Student: The starting design is an antibody Fv against the DUF1904 domain-containing protein from Fictibacillus arsenicus.

Target: MPFIRFTGFNRETLEIFAPSLIEKIATIANIQKDTIKLELHKTEPLTQSPPSIEILIFPRDQQTFDSLSSLIYEILSKYGYTNVHIFFQLLSPLLYYKNGVSIDESIYFKKFNS

Starting design: VH: QVQLQQSDAELVKPGASVKISCKASGYTFTVFWMHWAKQKPEQGLEWIGYIDPLDGETKYNEKFKGKATLTADKSSSTAYMQLNSLTSEDSAVYFCKRFVKDHWGQGTTLTVSS VL: DIQMTQSPASLSVSVGETVTITCRASENVNEGLAWYQQKQGKSPQLLVYAASNLADGVPSRFSGSGSGTQYSLKINSLQSEDFGSYYCQHYKNGRWTFGGGTRLEIK

In silico complex, binder last:
Amino acid sequence: MPFIRFTGFNRETLEIFAPSLIEKIATIANIQKDTIKLELHKTEPLTQSPPSIEILIFPRDQQTFDSLSSLIYEILSKYGYTNVHIFFQLLSPLLYYKNGVSIDESIYFKKFNS
Amino acid sequence: QVQLQQSDAELVKPGASVKISCKASGYTFTVFWMHWAKQKPEQGLEWIGYIDPLDGETKYNEKFKGKATLTADKSSSTAYMQLNSLTSEDSAVYFCKRFVKDHWGQGTTLTVSS
Amino acid sequence: DIQMTQSPASLSVSVGETVTITCRASENVNEGLAWYQQKQGKSPQLLVYAASNLADGVPSRFSGSGSGTQYSLKINSLQSEDFGSYYCQHYKNGRWTFGGGTRLEIK
Repeated sequence: MPFIRFTGFNRETLEIFAPSLIEKIATIANIQKDTIKLELHKTEPLTQSPPSIEILIFPRDQQTFDSLSSLIYEILSKYGYTNVHIFFQLLSPLLYYKNGVSIDESIYFKKFNS
Repeated sequence: QVQLQQSDAELVKPGASVKISCKASGYTFTVFWMHWAKQKPEQGLEWIGYIDPLDGETKYNEKFKGKATLTADKSSSTAYMQLNSLTSEDSAVYFCKRFVKDHWGQGTTLTVSS
Repeated sequence: DIQMTQSPASLSVSVGETVTITCRASENVNEGLAWYQQKQGKSPQLLVYAASNLADGVPSRFSGSGSGTQYSLKINSLQSEDFGSYYCQHYKNGRWTFGGGTRLEIK
């Protein structure tokens, strides 16, 4: 499910590390790689702003968020991005719709664990 | 809690090879790089290189190319460093460390003596 | 390769004093710099990462600052547990370089 939105990044650099990033995020979040959406957002900053990464994701424990943030920092440091702000936007499965039907985390979980 | 458990101290003869291990627990081994460093008695730290356990990618300090070989075993969550053609200059404490957060192994003392 | 020049190499000071340790990089390291404390016989411990971010559990008397090629670690109101060795470390392109270290001793 996650949408990962990059602001203040160079496209060519993003394309270089995206495959490794996707694989490691999928591992940490225990999800399929093809559910991860990476987006480059182009903005006009009105003040000086650090590069930022907004991650829209269903609820996880704090350790998962800490690991995701650490992983992203490690990869970005290789490319000189050391002052990046990362923040999470938590979505509810009940308020996330595909083809007019919401995703219920408990129903989804029962379907794959029975 | 993250732990990096290194193999026991080694006493070896000049010209031999040694393989030092670093077993990781408390996190997903393949997500984070593993770095290695050398510290001779009463001297500073030297970076040897890293391995990405996900795909085996390595990078070495030029000083240690041909001396050190870094590998990783995903199934045992263990990183390895092999040191070849040992001399007294290789006598040191060797550490494994993750890049992000303060996660060091306890160190492995290598003594090369006739 | 990037070289890190750390100074001073050693320092004798009393409890309660303020100490500043510096690292100069041979090129711009874009705040990709950390500070470590090492007690005798132990692994180094992270104090500061990304030039100015205090690591979890590190007392507020420690602070890091700097940009470009010049960085500093400051210890306000030195405590007896602060004696030991200190290292700066830069990280860029997956590579690490350590400073030569500073031994902080009781006067």

How does it sit?

Tutor: All structures and binding effects here are computed, not measured. Numbering is sequential along each chain; binder residues are marked heavy or light, and the rest are the target's. The heavy loops cover two helical stretches, Glu23 to Ile28 and Ser70 to Lys78, forming salt bridges with Lys24 and Lys78. The light chain reaches Tyr73, Ser77 and loop residue Thr82. Each variant is compared with the parent, the best design so far.

Student: What does heavy F32L/W33Y do?

Tutor: Heavy Phe32 rests on Ser70 and Leu71, and heavy Trp33 on Glu74 and Lys78. The variant ranks far worse, with no reliable pose to show why.

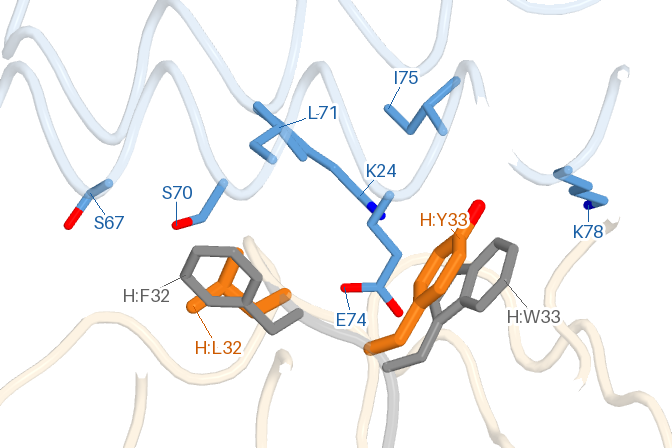
Heavy F32L/W33Y near target Leu71, Glu74 and Lys78, with old side chains gray, new ones orange and target residues blue. Each close-up shows one of several predicted models, with close polar atoms joined by dashes; a bond that most other predictions lack is treated as absent in the text.

Student: And heavy W33Y/D52E/L54R/E57Y?

Tutor: Besides the tryptophan, this replaces heavy Asp52 and Glu57, which pair with Lys24 and Lys78, and heavy Leu54, which lies against Glu23 and Lys24. It is predicted to diminish binding greatly. The pose is uncertain, though arginine beside Lys24 might be repelled.

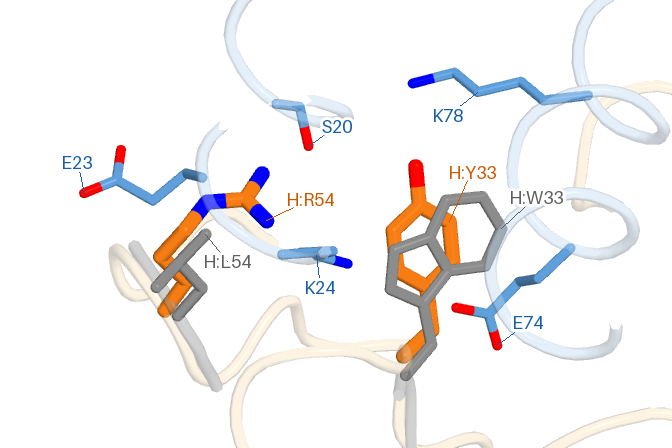
Heavy W33Y/L54R on the parent's pose, near target Lys24 and Lys78.

Student: What about heavy W33Y/E57D?

Tutor: Both old side chains meet Lys78. This ranks better and becomes the parent. The shorter acid keeps the salt bridge, while heavy Tyr33 preserves the ring contacts and adds a hydrogen bond to Lys78. That bond may help, but neither change is isolated.

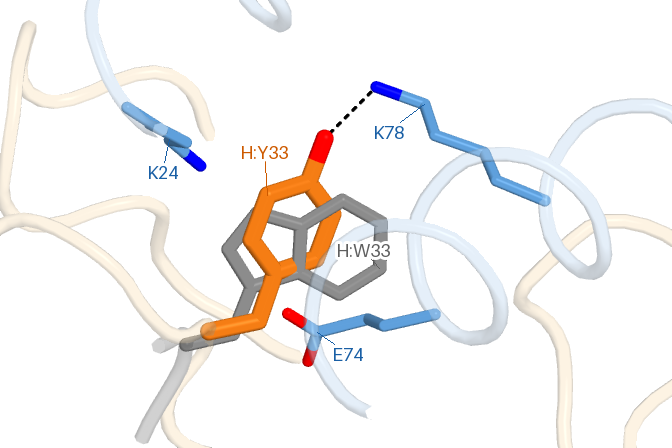
Heavy W33Y beside target Glu74 and Lys78.

Student: Heavy F32A/D52N with light V29I/N30L?

Tutor: Heavy Phe32 covers Ser70 and Leu71, and heavy Asp52 pairs with Lys24. Light Val29 grazes Thr82, and light Asn30 hydrogen-bonds to Gly80 and Thr82. The variant ranks far worse and cannot be placed confidently. Losing packing, charge and hydrogen bonds together may be too much.

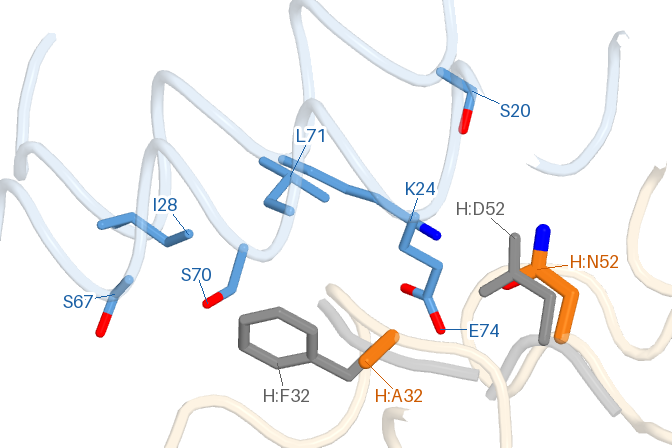
Heavy F32A/D52N on the parent's pose, near target Lys24 and Leu71.

Student: How does heavy F99A with light V29I fare?

Tutor: Heavy Phe99 lies across Tyr73, Glu74 and Ser77, whereas light Val29 only brushes Thr82. Predicted binding diminishes sharply. No dependable pose emerges, but alanine probably cannot fill the ring's space.

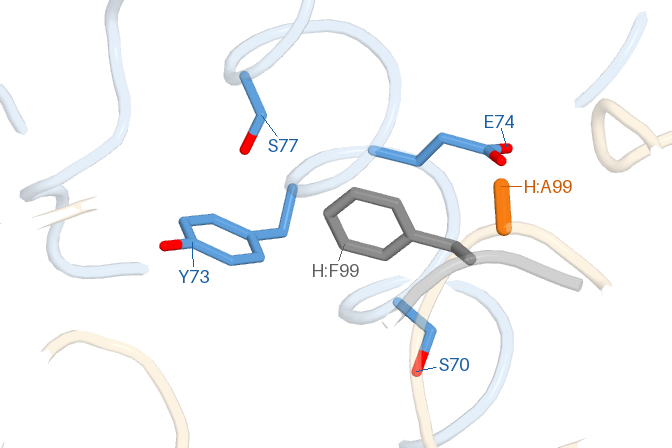
Heavy F99A on the parent's pose, near target Tyr73, Glu74 and Ser77.

Student: And light Y91N alone?

Tutor: Light Tyr91 hydrogen-bonds to Tyr73 and nestles against it, Ser77 and Thr82. The change ranks worse. Although heavy Val100 gains contact with Ser70, the asparagine only skims Tyr73 and Ser77, apparently lacking tyrosine's reach.

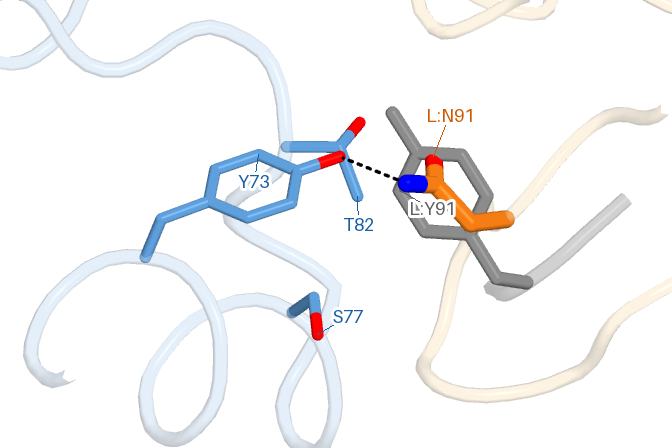
Light Y91N among target Tyr73, Ser77 and Thr82.

Student: Heavy V31W/D52L with light G32Y/G94E?

Tutor: Heavy Val31 sits against Thr27, Ile28 and Leu71, and heavy Asp52 pairs with Lys24. Light Gly32 grazes Thr82, and light Gly94 grazes Ser77 and Lys78. This ranks far worse, without a trustworthy pose. Added bulk or the lost acid could be responsible.

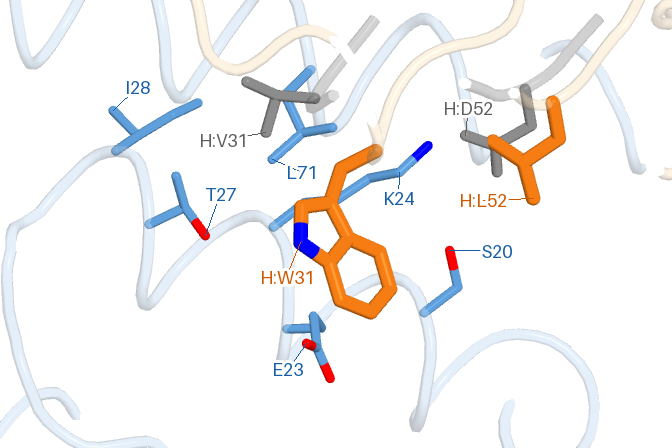
Heavy V31W/D52L on the parent's pose, near target Lys24, Thr27 and Ile28.

Student: What happens with light Y91N/N93G?

Tutor: Along with the tyrosine contacting Tyr73, this replaces light Asn93, which hydrogen-bonds to the backbones of Ser77 and Gly80. It is predicted to diminish binding greatly. Light Asn91 and Gly93 scarcely reach Tyr73 and Ser77 respectively, suggesting that the loop loses its hold.

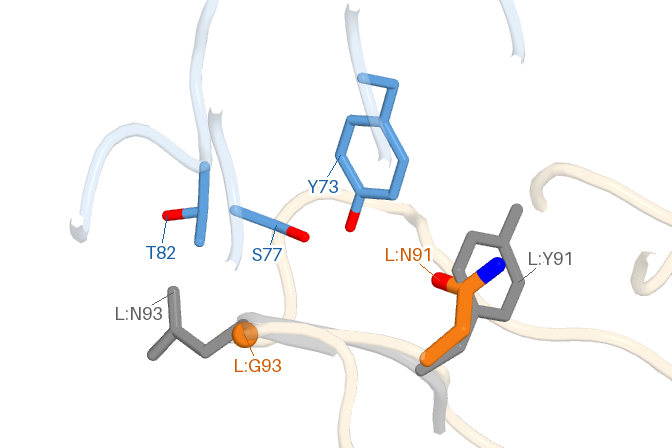
Light Y91N/N93G near target Tyr73 and Ser77, with the parent overlaid on the new pose.

Student: And light Y91N/K92Y?

Tutor: The same tyrosine goes, together with light Lys92, which brushes Ser77, Gly80 and Thr82. The variant ranks worse. Both new residues make only faint contacts, so a ring next door seems no substitute for light Tyr91.

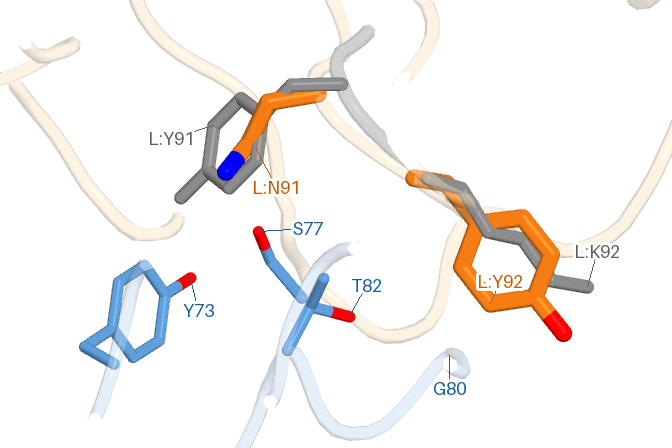
Light Y91N/K92Y near target Tyr73, Ser77 and Gly80.

Student: What about light N93G by itself?

Tutor: Replacing the asparagine bonded to Ser77 and Gly80 leaves the ranking about the same, and the parent stays. The glycine backbone bonds to Tyr73, and light Asn30 gains contact with Asn83. These may compensate, at least while light Tyr91 is present.

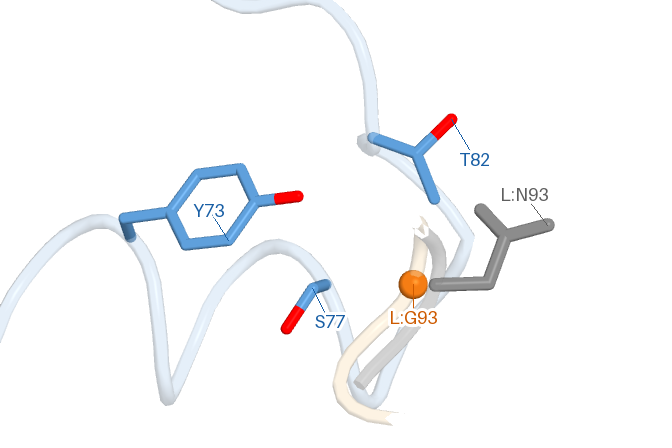
Light N93G near target Tyr73 and Ser77, with the parent overlaid on the new pose.

Student: Heavy D52N with light Y49V?

Tutor: Heavy Asp52 pairs with Lys24, while light Tyr49, in the framework, grazes Tyr73. This ranks far worse, and its placement is uncertain. Neutralizing the acid is a plausible cause, though the framework change may also matter.

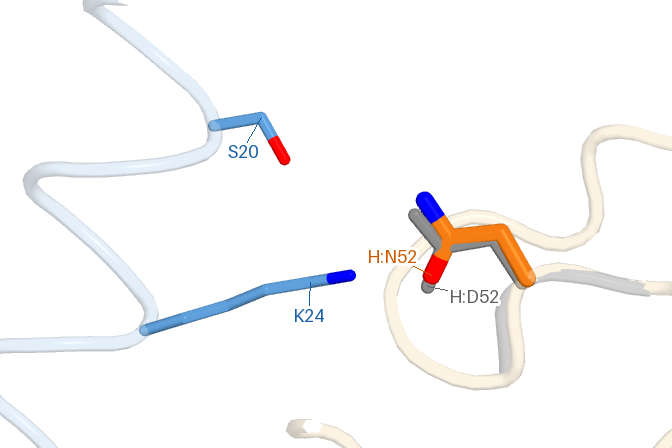
Heavy D52N on the parent's pose, near target Ser20 and Lys24.

Student: What does heavy F32R do?

Tutor: The phenylalanine rests on Ser70 and Leu71. The change is predicted to boost binding greatly and is carried forward. Arginine keeps both contacts, hydrogen-bonds to Ser70 and forms a salt bridge with Glu74. Its hydrocarbon stem probably stands in for the ring while its charged tip satisfies polar neighbors. That apparently outweighs losing the backbone hydrogen bonds of heavy Val31 and Tyr33, and the valine's contact with Leu71.

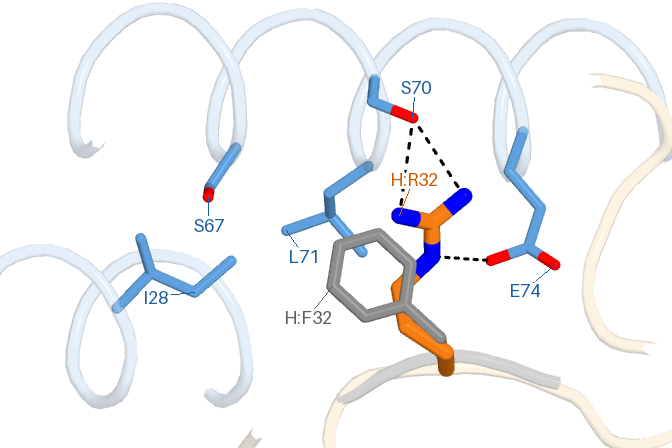
Heavy F32R beside target Ser70, Leu71 and Glu74.

Student: And heavy V31Y?

Tutor: Heavy Val31 now lies against Lys24, Thr27 and Ile28. With tyrosine, the design ranks far worse. There is no reliable pose, but the spot may be too tight for a ring.

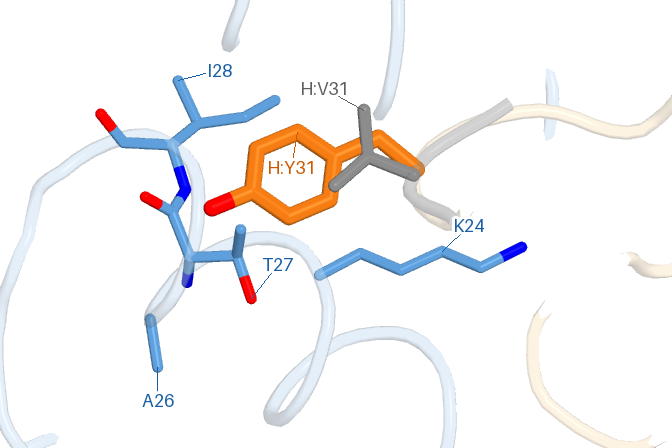
Heavy V31Y on the parent's pose, near target Lys24, Thr27 and Ile28.

Student: Heavy V31T/L54M with light K92Y/N93G?

Tutor: Besides that valine, heavy Leu54 touches Glu23 and Lys24, light Lys92 now rests on Gly80, and light Asn93 bonds to Ser77 and Gly80. The variant ranks better and becomes the parent. Heavy Thr31, similar in size to valine, stays on Thr27 and Ile28, while heavy Met54 additionally reaches Ser20. Light Tyr92 lies on Gly80, and light Gly93 keeps the backbone bond to Ser77. Methionine's reach may help, but the credit belongs to the set.

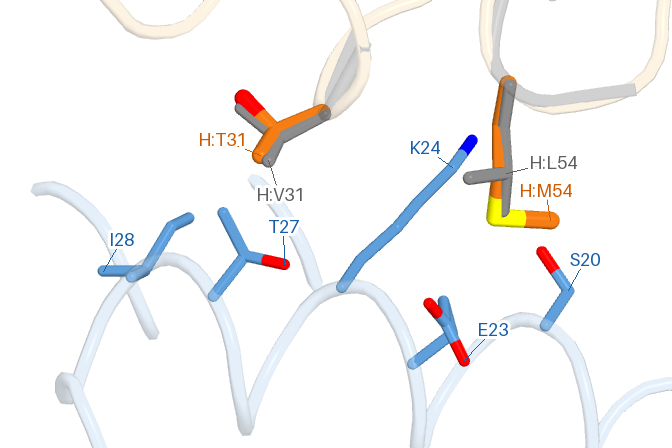
Heavy V31T/L54M near target Ser20, Lys24 and Thr27.

Student: How about heavy D57Q with light G32S/Y91E/Y92H?

Tutor: Heavy Asp57 pairs with Lys78, light Gly32 grazes Thr82, and the two light tyrosines cover Tyr73, Ser77, Gly80 and Thr82. Predicted binding diminishes steeply. Heavy Gln57 and light His92 make no lasting contact, and light Ser32 and Glu91 only faint ones. Other binder residues lose contacts with Ser20, Ser77 and Thr82, suggesting a wider loosening.

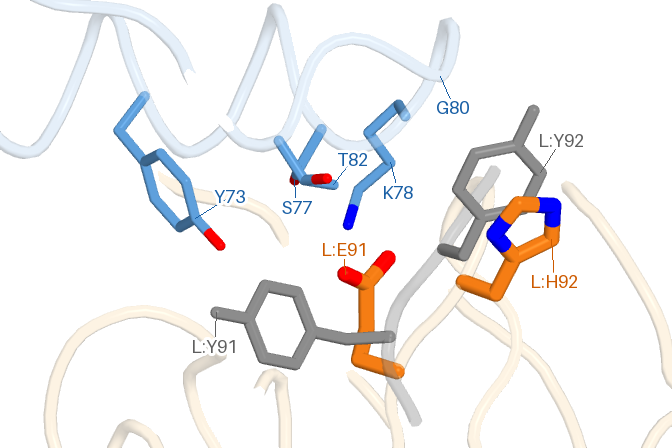
Light Y91E/Y92H near target Tyr73, Ser77 and Gly80.

Student: And heavy T28L/R32K/Y50L/D57T?

Tutor: Heavy Thr28 touches Thr27, heavy Arg32 engages Ser70, Leu71 and Glu74, and heavy Tyr50 and Asp57 both bond to Lys78. This ranks far worse. Heavy Leu28 adds contact with Ile28, but heavy Leu50 and Thr57 let go of Lys78, and heavy Met54 leaves Ser20. Heavy Lys32 merely skims its neighbors, so positive charge alone may not suffice there.

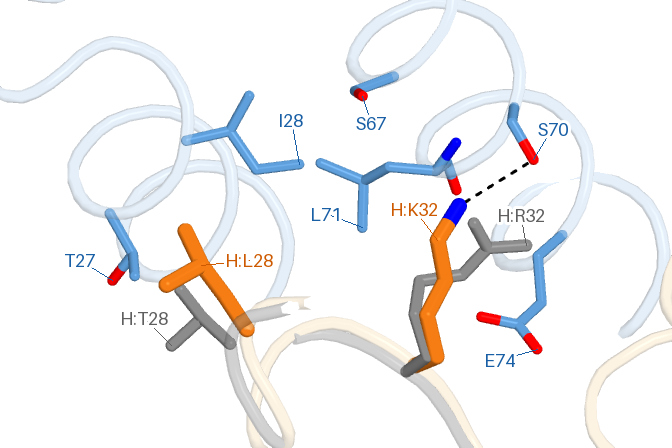
Heavy T28L/R32K near target Thr27, Ser70 and Glu74.

Student: What about heavy T28I/Y50R?

Tutor: Heavy Thr28 rests on Thr27, and heavy Tyr50 lies against Lys78 and hydrogen-bonds to it. The pair is predicted to diminish binding greatly, leaving the pose unresolved. Arginine may repel the lysine that tyrosine accommodates.

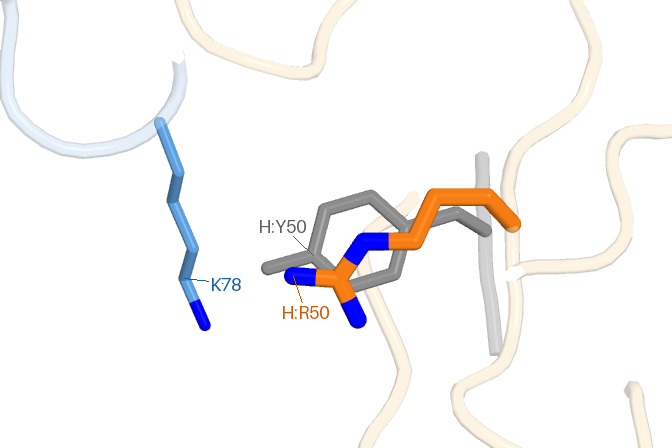
Heavy Y50R beside target Lys78.

Student: Which design comes out best overall?

Tutor: The one carrying heavy V31T/F32R/W33Y/L54M/E57D and light K92Y/N93G. It ranks far better than the start, and its interface is predicted with confidence.

Final design: VH: QVQLQQSDAELVKPGASVKISCKASGYTFTTRYMHWAKQKPEQGLEWIGYIDPMDGDTKYNEKFKGKATLTADKSSSTAYMQLNSLTSEDSAVYFCKRFVKDHWGQGTTLTVSS VL: DIQMTQSPASLSVSVGETVTITCRASENVNEGLAWYQQKQGKSPQLLVYAASNLADGVPSRFSGSGSGTQYSLKINSLQSEDFGSYYCQHYYGGRWTFGGGTRLEIK

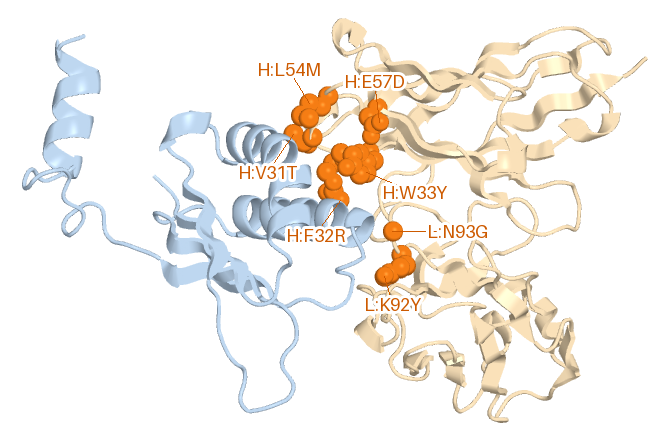
The final complex, with the target pale blue, the binder pale orange and side chains differing from the start as orange spheres.

Student: So what does this target want from a binder?

Tutor: The predictions favor complementary charges supported by close packing. The clearest case is heavy Arg32, which lies on Ser70 and Leu71 while pairing with Glu74. Combined changes suggest keeping heavy Asp52 opposite Lys24, and surrounding Lys78 with heavy Asp57, Tyr33 and Tyr50. Around Tyr73 and Ser77, the rings of heavy Phe99 and light Tyr91 are favored, with light Asn30 hydrogen-bonding to the nearby target loop. Heavy position 31 seems to suit a compact side chain, and heavy position 54 a flexible hydrophobic one.

The predictions argue against bulky rings at heavy position 31 and against shrinking the aromatic anchors. Less directly, they disfavor removing the acids that face the target's lysines or placing positive charges beside those lysines.